Q: The target is a phosphate ABC transporter substrate-binding protein from Verrucomicrobiota: MKKFFLHVALIALASGLCTSLHAEPVLAAHPGLKEKNLDADDMKAVLLGKRVTLGDTRVIIIIAKTGDAQEAFLKDHVGMTTSQFQTHWRRLFMTGGGSAPKVVETEADACKLAAETPGAITVADSAAVTNGLISLGK

The starting design is an 85-residue minibinder: MSMDEQERLRRMMRRARREFRRILFSGDERRLRDFRRRFGVTDREFEEFRRHYRELRRGGFSEQDFNNLWNLHELHFRDQLRRLL

How does it sit on the target?

A: Binder helix 3 gathers Glu45, Glu48 and Phe49 around target Met94. On binder helix 4, Leu72 rests against target Arg90, Phe93 and Pro101, while Asn71 and Glu74 make polar contacts with target Lys65. All structures and outcomes here are computed rather than measured, so real binding may differ.

Q: Call the best design so far the template. Do the binder mutations p.Glu48Asn and p.Leu72Phe together leave binding increased, decreased or unchanged?

A: Greatly decreased, by prediction. In the template, binder Glu48 lies against target Met94, Thr95 and Gly96, and binder Leu72 occupies a largely nonpolar patch. This design cannot be placed reliably. The larger ring may crowd that patch, but the pair does not separate the two mutations.

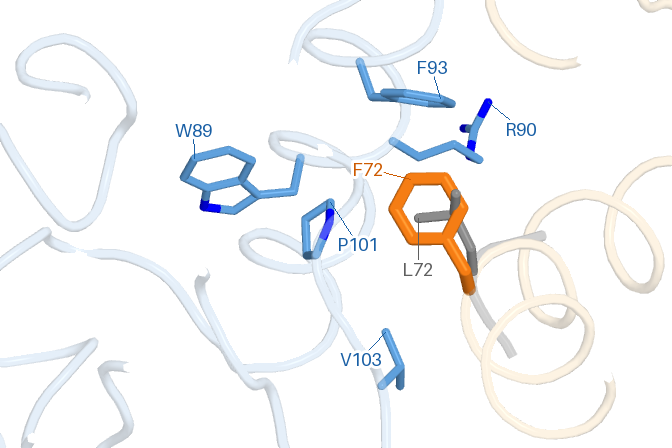
Binder p.Leu72Phe near target Arg90, Phe93 and Pro101, with the old side chain gray, the new one orange and target residues blue. These views use one predicted model apiece and draw its polar contacts as dashes; the description keeps to bonds found in a majority of the models.

Q: Does p.Glu48Asn with p.His76Tyr compromise binding?

A: No, it is a predicted improvement, and becomes the template. Binder Asn48 gives up target Thr95 and Gly96 but stays against Met94 and hydrogen-bonds to its backbone. Binder Tyr76 lies against target Arg90, as histidine does, and binder Asn68 now reaches target Lys102. Either mutation could be responsible.

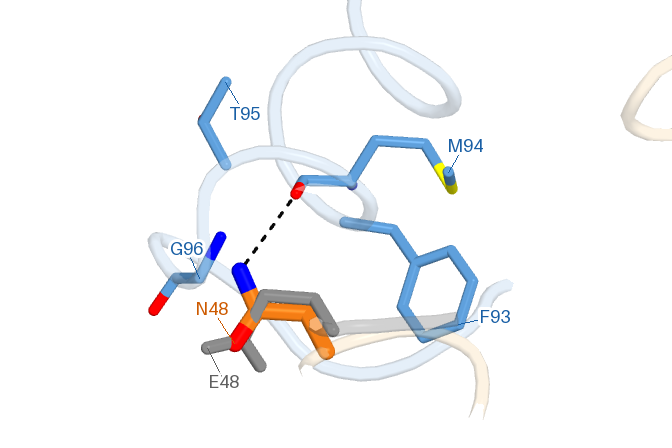
Binder p.Glu48Asn beside target Met94, Thr95 and Gly96.

Q: How would you characterise p.Arg36Pro with p.Leu72Phe?

A: Modelled binding is impaired. Proline removes a binder charge near target Arg90, but may disturb helix 2. Binder Phe72 keeps leucine's partners and adds target Trp89, while binder His73 stops resting on target Arg90. Helix strain and crowding are both plausible.

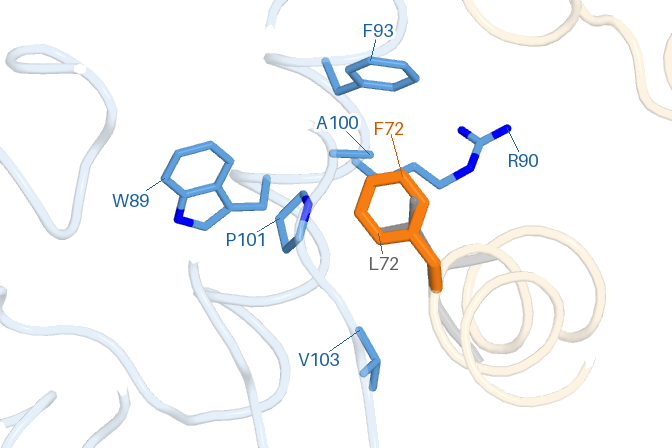
Binder p.Leu72Phe among target Trp89, Arg90, Phe93 and Pro101.

Q: Is the p.Asn71Asp design a stronger or weaker binder than the template?

A: A much weaker one, in the prediction. Binder Asn71 touches target Lys65 and hydrogen-bonds to the backbone of target Val103; with aspartate, no dependable complex emerges. The amide may be needed as a hydrogen-bond donor, a role aspartate's side chain cannot fill.

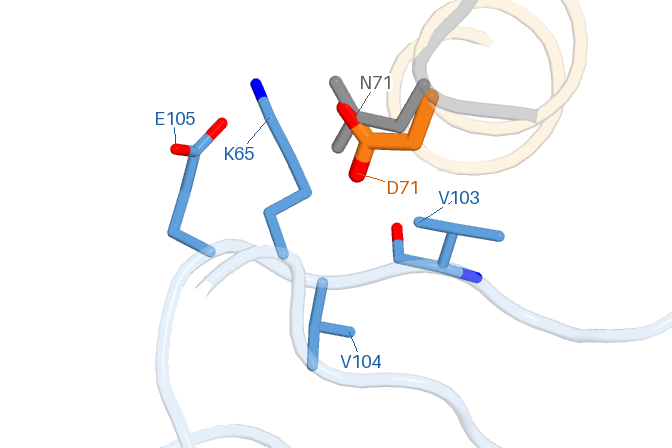
Binder p.Asn71Asp, overlaid on the template's pose, near target Lys65 and Val103.

Q: I need a binder at least as good as the template. Does p.Glu45Phe clear that bar?

A: No, it is expected to fall far short. Binder Glu45 leans on target Met94, and the new design has no clear placement. Although phenylalanine often suits methionine, a bulky ring may not fit here.

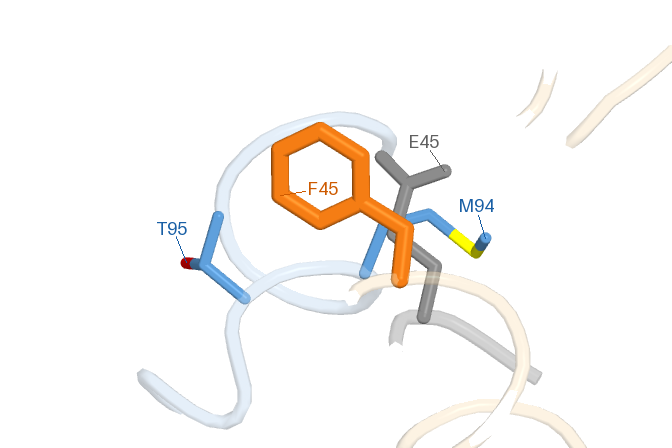
Binder p.Glu45Phe beside target Met94 and Thr95.

Q: Does p.Arg36Lys increase binding, decrease it or leave it unchanged?

A: It increases predicted binding, and is carried forward. Binder Arg36 sits close to the likewise positive target Arg90, whereas lysine makes no persistent target contact. The gain probably reflects less repulsion.

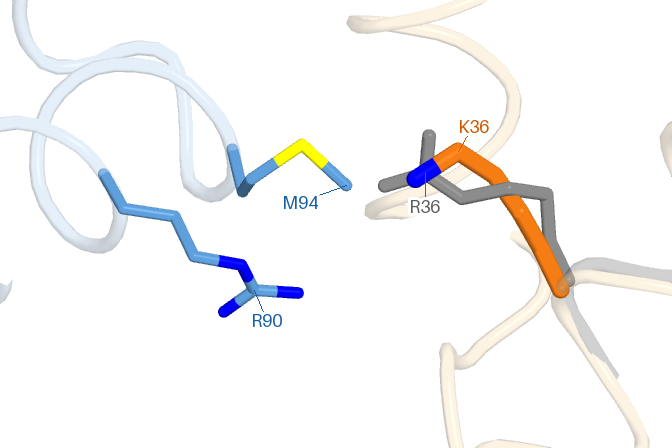
Binder p.Arg36Lys with target Arg90 and Met94.

Q: Do p.Phe49Leu and p.Asn68Ser together compromise binding?

A: Yes, computed binding suffers. Binder Leu49 still touches target Phe93 and Met94, while binder Ser68 trades contact with target Lys102 for a hydrogen bond to the target Val103 backbone. Leucine may cover the patch less fully than a ring, but neither mutation is isolated.

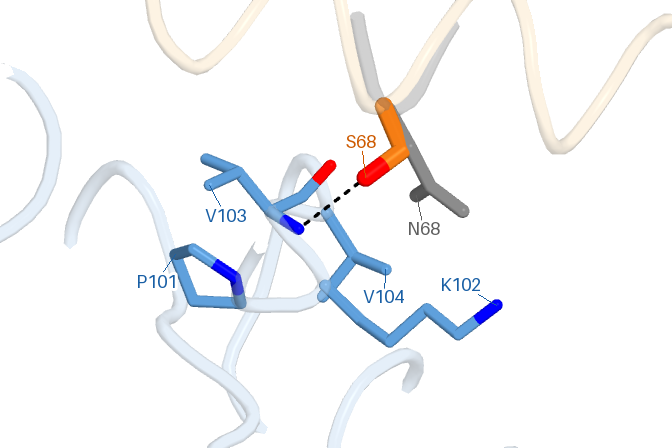
Binder p.Asn68Ser near target Lys102 and Val103.

Q: What is the outcome of reverting with p.Tyr76His?

A: Impaired binding is predicted. Both rings lie against target Arg90, but with histidine, binder Phe49 loses target Phe93. This supports a contribution from tyrosine itself, perhaps because its broader face better suits arginine's flat, charged group.

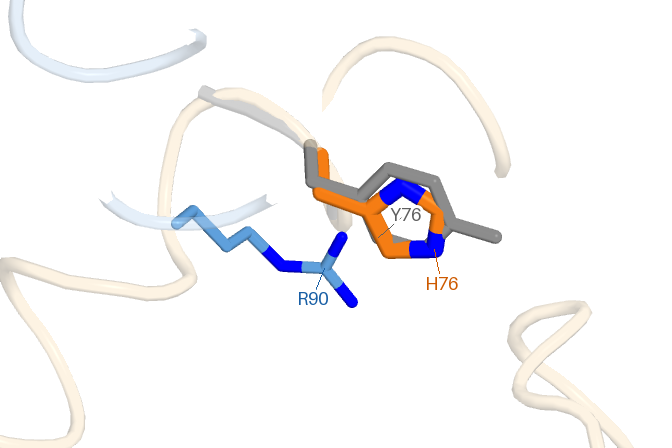
Binder p.Tyr76His against target Arg90.

Q: Which describes the p.Leu75Phe design, stronger or weaker?

A: Far weaker, as modelled. Either side chain meets target Ser83 and Gln86. The backbone of binder Asn71 gains a hydrogen bond to target Gln86, but binder His73 loses target Met94, suggesting that the extra bulk shifts helix 4.

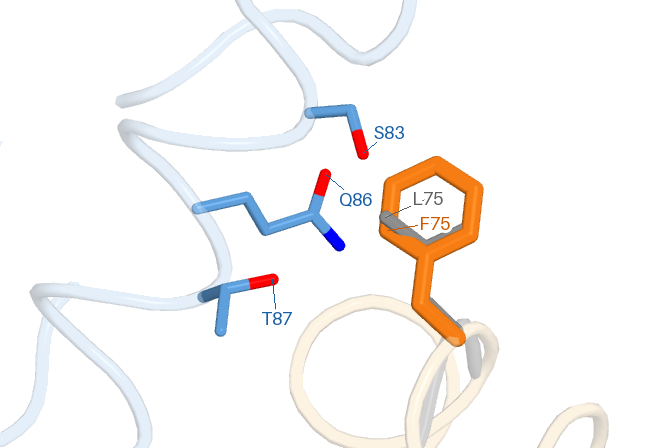
Binder p.Leu75Phe beside target Ser83 and Gln86.

Q: Does p.Asn48Gln with p.Leu72Ser at least match the template?

A: No, its predicted binding falls far below it. In the template, binder Asn48 bonds to the target Met94 backbone, and binder Leu72 touches target Arg90, Phe93, Pro101 and Val103. The design finds no convincing arrangement. A longer amide could miss the bond, and a small, polar serine could leave the patch uncovered.

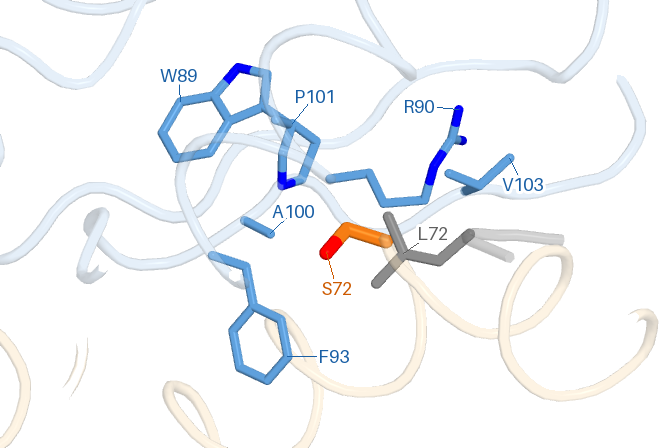
Binder p.Leu72Ser among target Arg90, Phe93, Pro101 and Val103.

Q: How would you classify the effect of p.Glu45Asp?

A: As a large decrease in expected binding. Binder Asp45 still touches target Met94, but binder Phe49 loses target Phe93, and binder His73 loses both target Met94 and its hydrogen bond to target Arg90. With charge conserved, glutamate's extra length seems to matter.

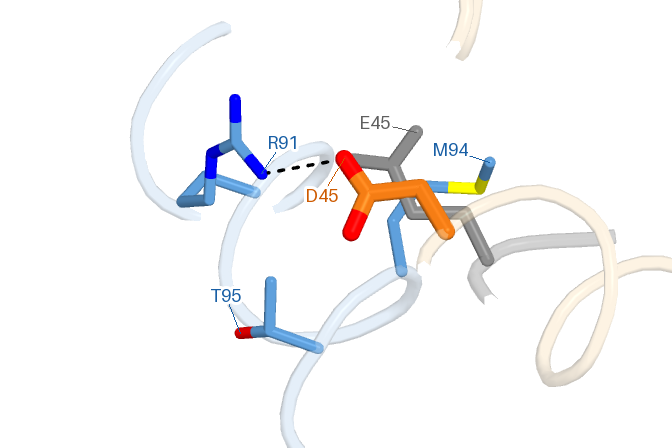
Binder p.Glu45Asp near target Arg91, Met94 and Thr95.

Q: Does p.Leu72Glu compromise binding?

A: Yes, severely, according to the prediction. Leucine's seat around target Phe93 and Pro101 gives way to an uncertain placement. Burying a carboxylate there probably costs more than nearby target Arg90 can repay.

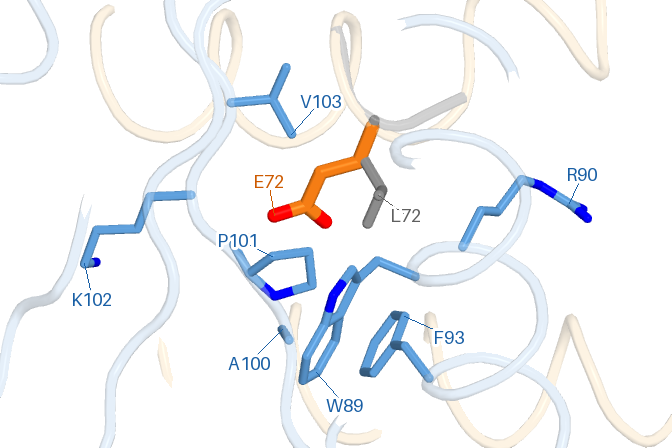
Binder p.Leu72Glu, overlaid on the template's pose, among target Arg90, Phe93 and Pro101.

Q: How does binding fare with p.Leu75Val?

A: It is predicted to be impaired. Binder Leu75 rests on target Ser83 and Gln86, whereas valine only grazes them and target Thr87. It appears too short, and its branching is also less favorable in a helix.

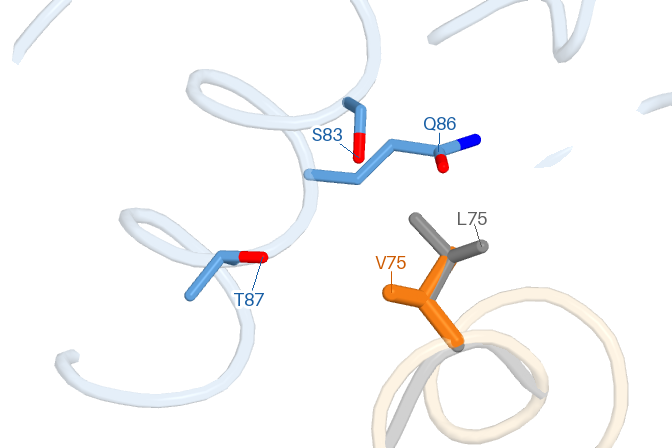
Binder p.Leu75Val beside target Ser83, Gln86 and Thr87.

Q: Does p.Lys36Leu make a stronger binder or a weaker one?

A: A stronger one, as computed, and it becomes the template. Neither residue holds a lasting target contact. Binder Val41 gains target Met94, while binder His73 loses that contact and its hydrogen bond to target Arg90. Removing positive charge may help, but the contacts do not clearly explain the gain.

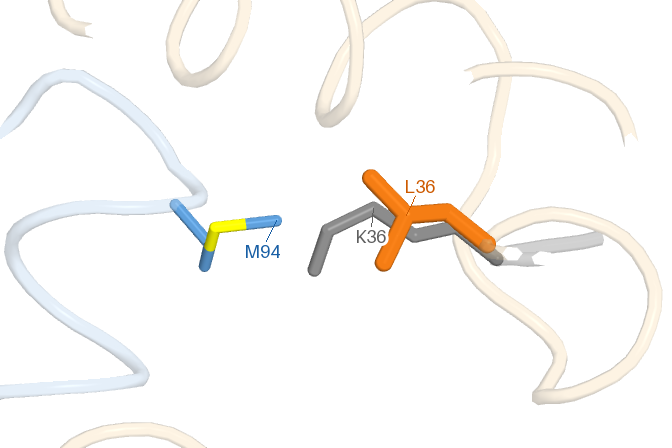
Binder p.Lys36Leu with target Met94.

Q: Is the p.His73Thr design at least as good as this template?

A: No, it misses by a wide predicted margin. Binder His73 still lies against target Arg90 in the template, and threonine yields no trustworthy complex. A short, branched side chain may fail to replace the ring's surface.

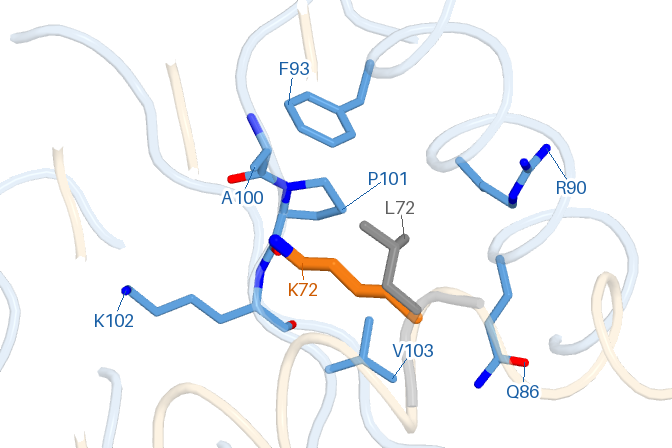
Binder p.Leu72Lys, overlaid on the template's pose, near target Arg90, Phe93 and Val103.

Q: Taking p.Leu72Lys on that same template, is binding increased, decreased or unchanged?

A: Sharply decreased, in the model. Binder Leu72 nestles among target Arg90, Phe93, Pro101 and Val103, while the lysine design has no settled position. Lysine would bring charge into a nonpolar patch, and may also repel the arginine.

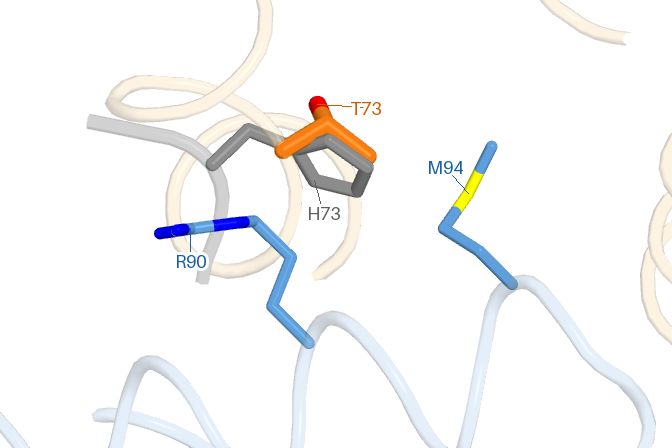
Binder p.His73Thr near target Arg90 and Met94.

Q: Does p.Leu72Glu compromise binding now that the template carries Leu36?

A: Yes, the expected loss is again large, with no reliable contacts to replace leucine's. Since both charges fare badly, the patch around target Pro101 and Val103 seems to need a nonpolar partner.

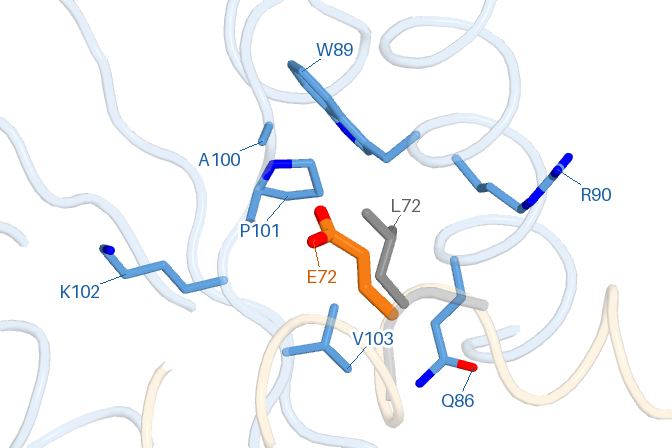
Binder p.Leu72Glu, overlaid on the template's pose, among target Arg90, Pro101 and Val103.

Q: Which design is best overall?

A: The one carrying p.Arg36Leu, p.Glu48Asn and p.His76Tyr, which has a confidently modelled interface and far better predicted binding than the start: MSMDEQERLRRMMRRARREFRRILFSGDERRLRDFLRRFGVTDREFENFRRHYRELRRGGFSEQDFNNLWNLHELYFRDQLRRLL

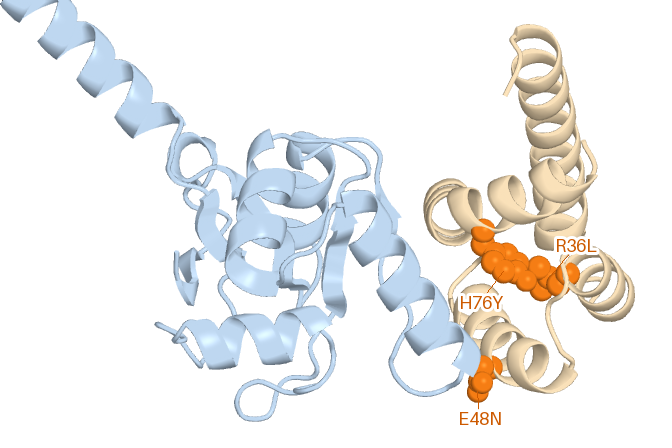
The final complex, with the target pale blue, the binder pale orange and side chains that differ from the start as orange spheres.

Q: What does this target want from a binder?

A: The predictions favor close cover of target Phe93 and Met94, supplied by binder Val41, Glu45, Asn48, Phe49 and His52. Glutamate at 45 is preferred to a shorter acid or a bulky ring, while the benefit of Asn48 alone is untested.

On binder helix 4, they favor an amide at 71 for the target Val103 backbone, medium-sized nonpolar leucines at 72 and 75, and histidine at 73 and tyrosine at 76 against target Arg90. Binder Glu74 keeps a salt bridge to target Lys65. They disfavor charge at binder position 72, a larger or smaller residue at 75, and positive charge at 36.